The target was the PTS transporter subunit EIIB from Brachyspira.

Target sequence: MDIKKIASDIVQVAGKENIISVSSCATRLRLIVKDRSLIDDAKMQAIDGVNGVFFNSNQYQIVLGTEIVKNVYDAVVALGVSGINK

Starting nanobody (VHH), numbered sequentially along the chain: QVQLVETGGGLVQTGGSLRLSCKASGRTSSIFAMGWFRQAPGKERDFVAKIKFILGSITYADSVKGRFTISRDNASNMVYLLMNNLKPEDTAVYYCAAGILRREPGGYLLVYAYWGQGTQVTVSS

Computed backbone of the complex, before any changes:
Amino acid sequence: MDIKKIASDIVQVAGKENIISVSSCATRLRLIVKDRSLIDDAKMQAIDGVNGVFFNSNQYQIVLGTEIVKNVYDAVVALGVSGINK
Amino acid sequence: QVQLVETGGGLVQTGGSLRLSCKASGRTSSIFAMGWFRQAPGKERDFVAKIKFILGSITYADSVKGRFTISRDNASNMVYLLMNNLKPEDTAVYYCAAGILRREPGGYLLVYAYWGQGTQVTVSS
Repeated sequence: MDIKKIASDIVQVAGKENIISVSSCATRLRLIVKDRSLIDDAKMQAIDGVNGVFFNSNQYQIVLGTEIVKNVYDAVVALGVSGINK
Repeated sequence: QVQLVETGGGLVQTGGSLRLSCKASGRTSSIFAMGWFRQAPGKERDFVAKIKFILGSITYADSVKGRFTISRDNASNMVYLLMNNLKPEDTAVYYCAAGILRREPGGYLLVYAYWGQGTQVTVSS
């Protein structure tokens, strides 16, 4: 599974300029975005490693599972998206 | 409702090849992905390969990458698994599965809701 390609595809589908910040939890990557309506859910769902998409608590959430979520988060931050550290 | 029928299983020697086929019928417009899973006796069912219908994204388990190829024929609702360089550890019942996007509060989850009856693959030494 190509973590860098997954991260790149997520950022492209969401729109890099549309993403305010990224965080992760147990299984999900969470995006705060400027305009949720710009994101094509079917295209996001089609990305390798994506097992679900949700919009809850004003966040766009991408289910990646426990094995890859941290690595994808790191790769998204490496593409220049602002990561939220706790 | 979706029905899946696997064909192409059988007995083959180590190093040999087989091609599995899966035909989907019924309400196939709901299918988002199709994949192959396998289960050896006394083991849990393991992922082998999948193809998502949007963008054509393909994923392989590490144990089969470079040896197995999944492909899809949209016109006939067929998904294939070409298995090359077979090993005894590939011996299992191979299941075709169809994934749908199940509506959930706030979004959608990919679930493999439809399964075939399986086809036996036996790799002899």

All structures here were modelled, and every effect on binding is a prediction drawn from them rather than a measurement.

The first design made the change L109A in the binder's CDR3, where leucine brushed target Q45, N51, G52 and F54. As a result, predicted affinity decreased sharply. The complex could not be modelled with confidence. Despite its light contacts, leucine may have filled space or supported the loop in a way alanine could not.

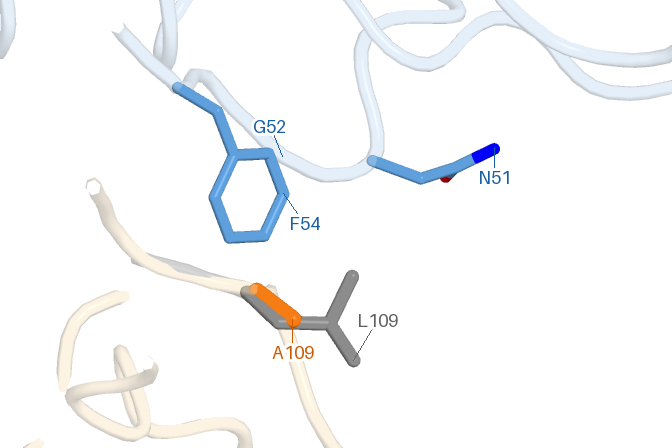
L109A near target N51, G52 and F54, with the old side chain gray, the new one orange and target residues blue. The close-ups each come from a single predicted structure, whose polar contacts are dashed; the description keeps to bonds found in a majority of the models.

K52I altered a CDR2 lysine that hydrogen-bonded to the backbone of target Q45, I47 and V50 and lay against A46. When it was applied, predicted binding went down. No reliable pose emerged. Lysine's amine suits backbone carbonyls exposed at the end of a helix, and isoleucine has no side-chain donor to offer them.

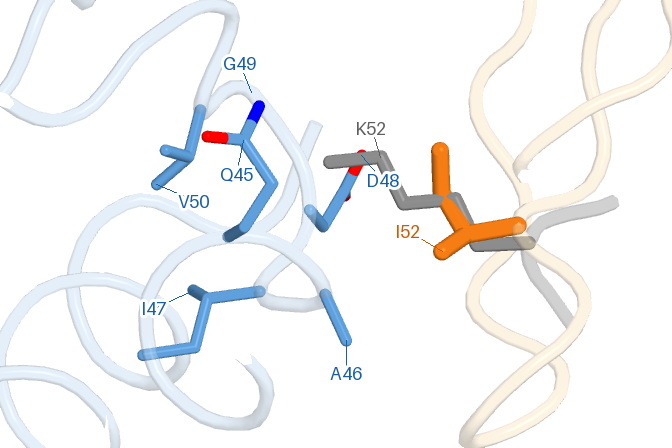
K52I beside target residues Q45 to V50.

P105L and G106Q were combined in CDR3. The proline grazed target F54 and N56, and the glycine paired backbone to backbone with F55. Introducing both greatly decreased the predicted affinity. The binder's placement became uncertain. Proline and glycine both shape turns, so either loss may have distorted the loop.

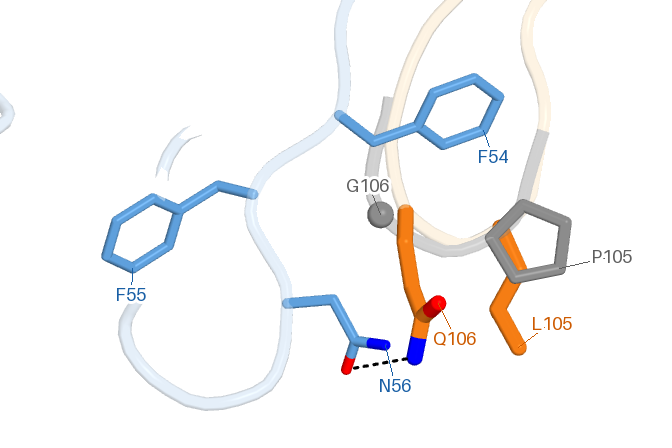
P105L and G106Q near target F54, F55 and N56.

L109E replaced the leucine lying loosely against target Q45, N51, G52 and F54. With this change, the prediction was much looser binding. The model settled on no dependable arrangement. A carboxylate is costly to bury beside a phenyl ring, and together with the alanine result this suggested a need for hydrophobic bulk.

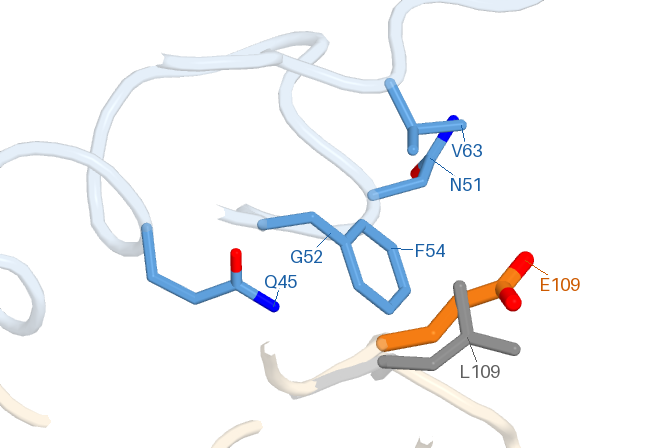
L109E among target Q45, N51, G52, F54 and V63.

The next design paired I54V, at a CDR2 residue resting on target A46, with L109H, at the leucine near target F54. As a result, computed affinity fell steeply. No trustworthy pose was obtained. The polar histidine was the likelier cause, given the earlier losses at binder position 109, but this design could not separate the changes.

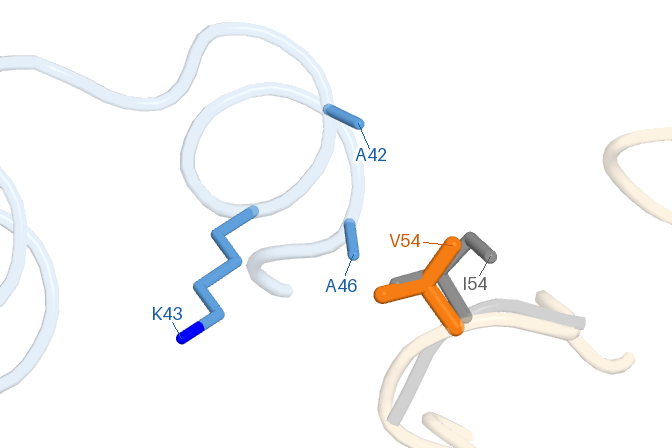
I54V near target A42, K43 and A46.

T59H and Y108S came together. T59 in CDR2 touched and hydrogen-bonded to target D48, while Y108 in CDR3 paired through its backbone with target V53. When both were applied, predicted binding went up, and this design became the incumbent. H59 kept a bond to D48 and also reached target M1. S108 retained the backbone pairing and added a hydrogen bond to target Q45, while the binder's L109 settled against F54. Histidine's longer reach and serine's compact hydroxyl were both plausible contributors, and neither could be credited alone.

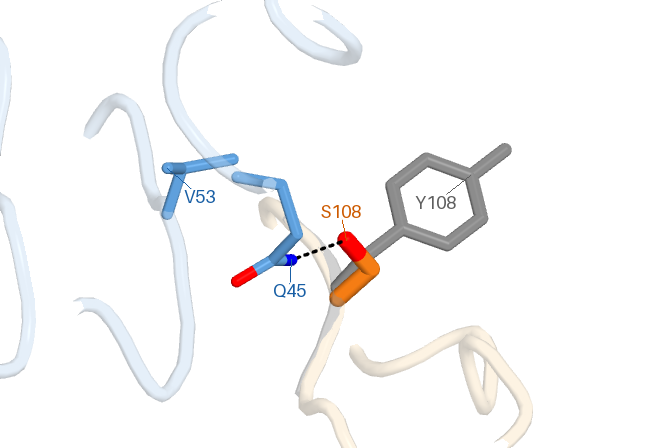
Y108S beside target Q45 and V53.

S108L removed the serine that bonded to target Q45 and paired with V53. Introducing it into the incumbent greatly decreased the predicted affinity. The backbone pairing survived, but the bond to Q45 was lost. That probably mattered, although tyrosine had also lacked this bond, so leucine's branched shape may have fitted poorly as well.

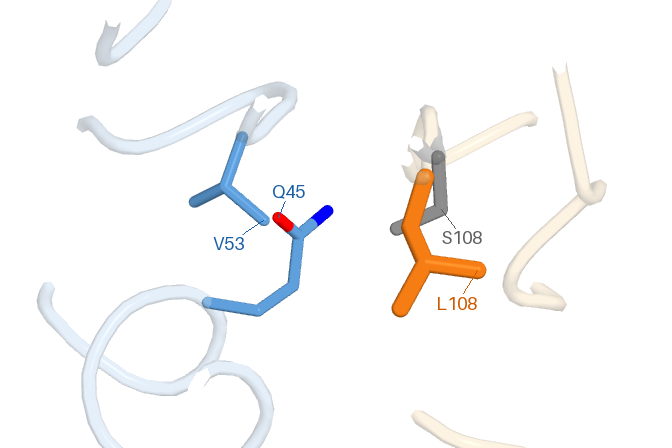
S108L beside target Q45 and V53.

I54V was then tested alone, shortening an isoleucine that in the incumbent lay against target A42 and A46. The prediction was steady binding, and the change was not kept. Valine held A46 but lost A42, apparently at little cost. This pointed further to L109H as the damaging half of the earlier pair.

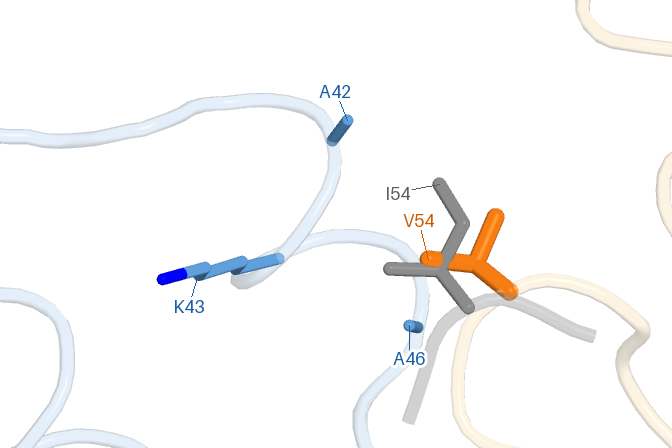
I54V facing target A42, K43 and A46.

I58K changed a CDR2 residue with no persistent target contact. After this change, predicted affinity held about level, and the incumbent stayed. The lysine only skimmed target D48 and formed no salt bridge, so its charge probably had little to act on.

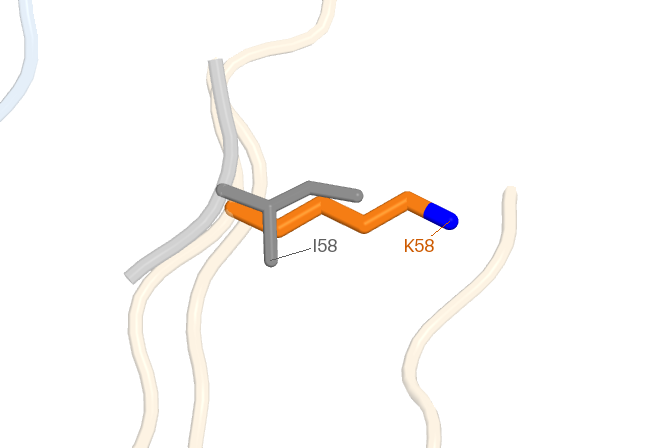
I58K, with no target residue close enough to be drawn.

L101G removed a CDR3 side chain that lay against target Q45. When it was applied, predicted binding went far down. The binder no longer docked convincingly. Glycine both gives up packing and loosens the backbone, and either effect could have unsettled the loop.

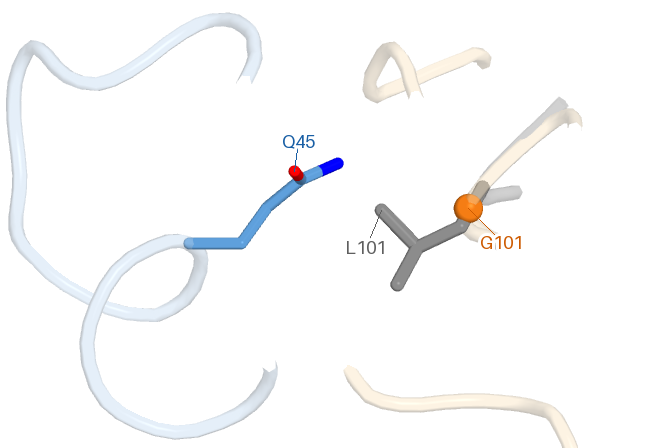
L101G next to target Q45.

S57T added a methyl group to a CDR2 serine that hydrogen-bonded to the backbone of target A46. Introducing it increased the predicted affinity, giving a new incumbent. Threonine preserved that bond and also packed against target D48. The gain probably came from adding contact surface while keeping the hydroxyl.

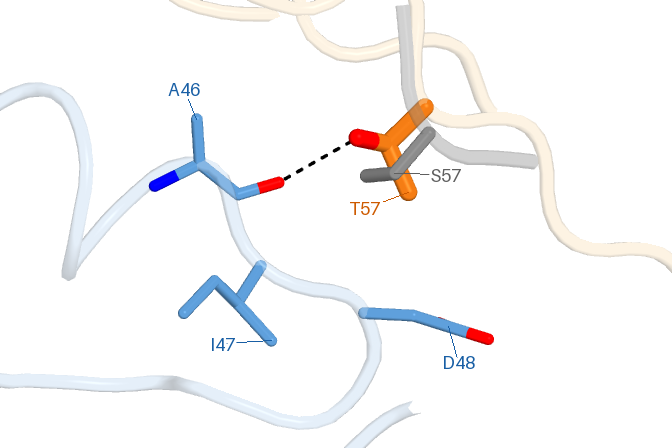
S57T beside target A46, I47 and D48.

K52N was combined with G107Q. The lysine bonded to the backbone of target Q45, I47 and V50, and the CDR3 glycine lightly touched V53 and F54. With both introduced, much looser binding was predicted. The pose was too uncertain to interpret. Asparagine lacks lysine's reach and charge, and glutamine could have crowded the target strand, but their shares of the loss were unresolved.

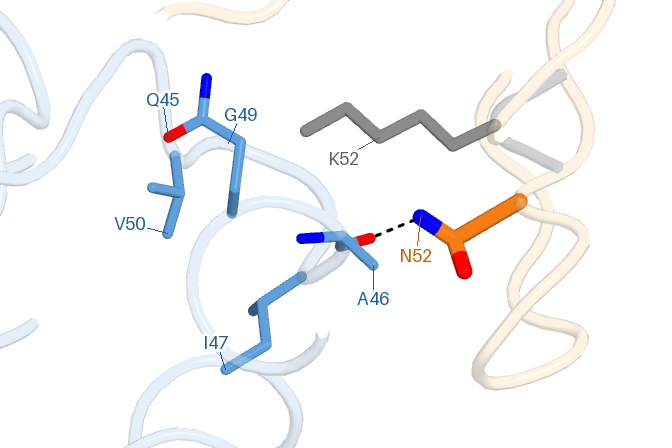
K52N near target Q45, A46, I47, G49 and V50.

T57S and I58M were made together in CDR2. T57 bonded to target A46 and leaned on D48, which I58 by now grazed. As a result of the pair, computed affinity decreased. Serine kept the hydrogen bond but lost the D48 packing, while methionine stayed as peripheral as isoleucine. The reversion was the probable cause, since it undid a gain already seen in isolation.

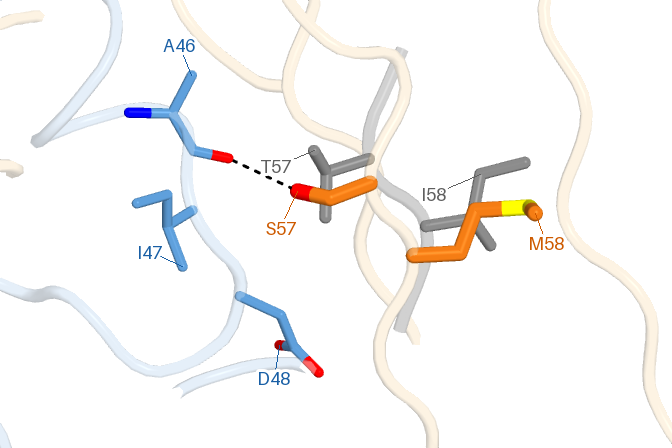
T57S and I58M near target A46, I47 and D48.

G107V placed a branched side chain where glycine skirted target V53 and F54. When it was applied, predicted binding dropped heavily. No credible complex was modelled. As with the glutamine tried earlier, there may have been no room for a side chain, or the loop may have needed backbone angles that favor glycine.

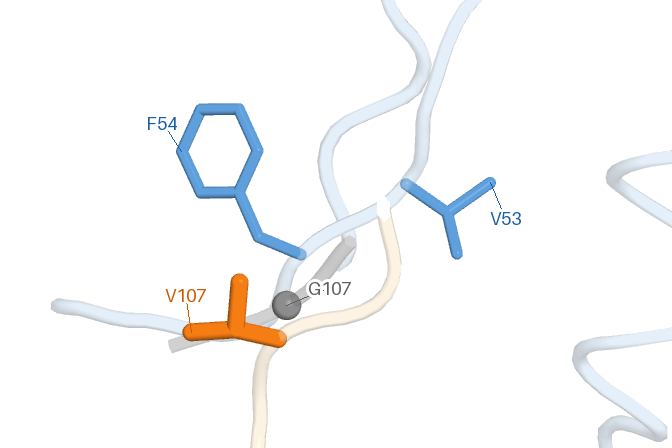
G107V beside target V53 and F54.

L101Q and L109R replaced CDR3 leucines that rested on target Q45 and F54, respectively. Introducing them decreased the predicted affinity by a wide margin. Both contacts persisted, but R109 brought its positive charge close to target R28. Repulsion there, or the loss of hydrophobic character at either position, could have accounted for the result.

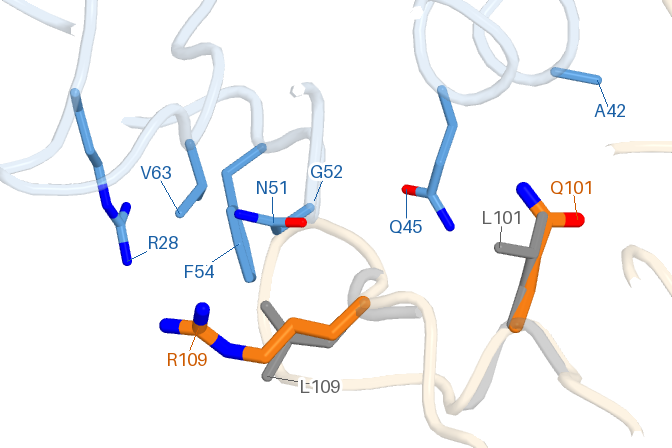
L101Q and L109R among target residues including R28, Q45 and F54.

I58V was paired with S108L. The isoleucine had marginal contact with target D48, and the serine bonded to Q45 and V53. With these changes, the prediction was far looser binding. Valine remained at the fringe, while leucine again kept the V53 pairing and lost the Q45 bond. S108L had caused a similar loss alone and was probably responsible.

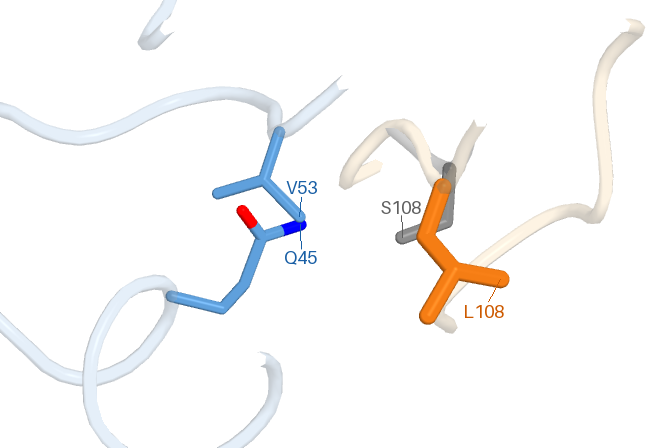
S108L near target Q45 and V53.

I54L moved the branch point of a CDR2 side chain that, in the incumbent, only brushed target A42, K43 and A46. As a result, predicted affinity increased, and the change was kept. Leucine packed against each of these residues, and the binder's S108 gained a backbone-mediated hydrogen bond with target Q45. Branching farther from the backbone probably let leucine lie more fully on the helix than isoleucine or valine had.

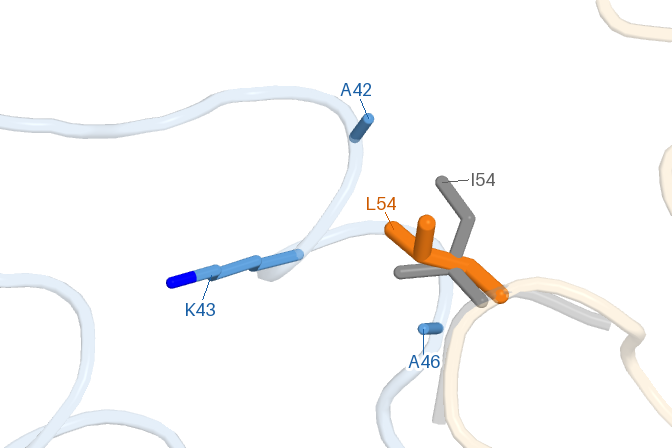
I54L against target A42, K43 and A46.

That design was the best overall, carrying I54L, S57T, T59H and Y108S. Its interface was modelled with confidence, and it was predicted to bind far better than the starting nanobody.

Final sequence: QVQLVETGGGLVQTGGSLRLSCKASGRTSSIFAMGWFRQAPGKERDFVAKIKFLLGTIHYADSVKGRFTISRDNASNMVYLLMNNLKPEDTAVYYCAAGILRREPGGSLLVYAYWGQGTQVTVSS

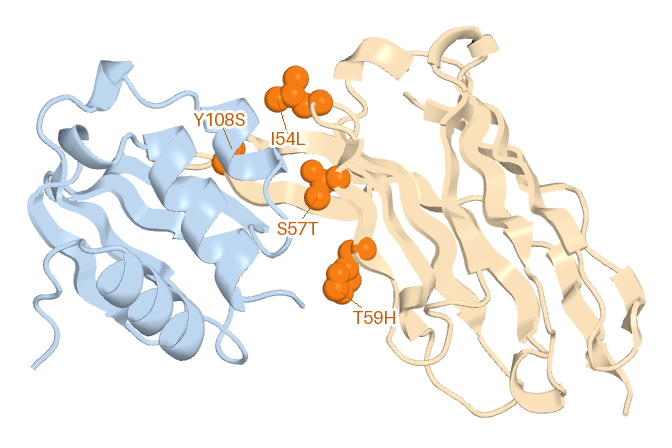
The whole final complex, with the target pale blue, the binder pale orange and side chains that differ from the start as orange spheres.

On the target helix bearing A42, K43, Q45 and A46, the predictions favored hydrophobic cover from binder F32, L54, L55 and L101, although F32 and L55 were never varied. Where the helix gave way to a loop, they favored polar groups with the right reach: K52 for the backbone of target Q45, I47 and V50, T57 for the A46 backbone with added packing on D48, and H59 for D48 itself. Binder position 58 appeared to matter little.

Along the target strand, the predictions favored backbone pairing of binder G106, S108 and L110 with target F55, V53 and N51, with binder E104 and L109 against F54. The preferred side chains were none at position 107, a small hydroxyl able to bond to target Q45 at 108, and leucine at 109. They argued against replacing K52, stripping L101, disturbing the P105–G107 segment, putting leucine at 108, or making 109 small, polar or charged. The predicted gains came from refining the fit around these positions while keeping the backbone hydrogen bonds intact.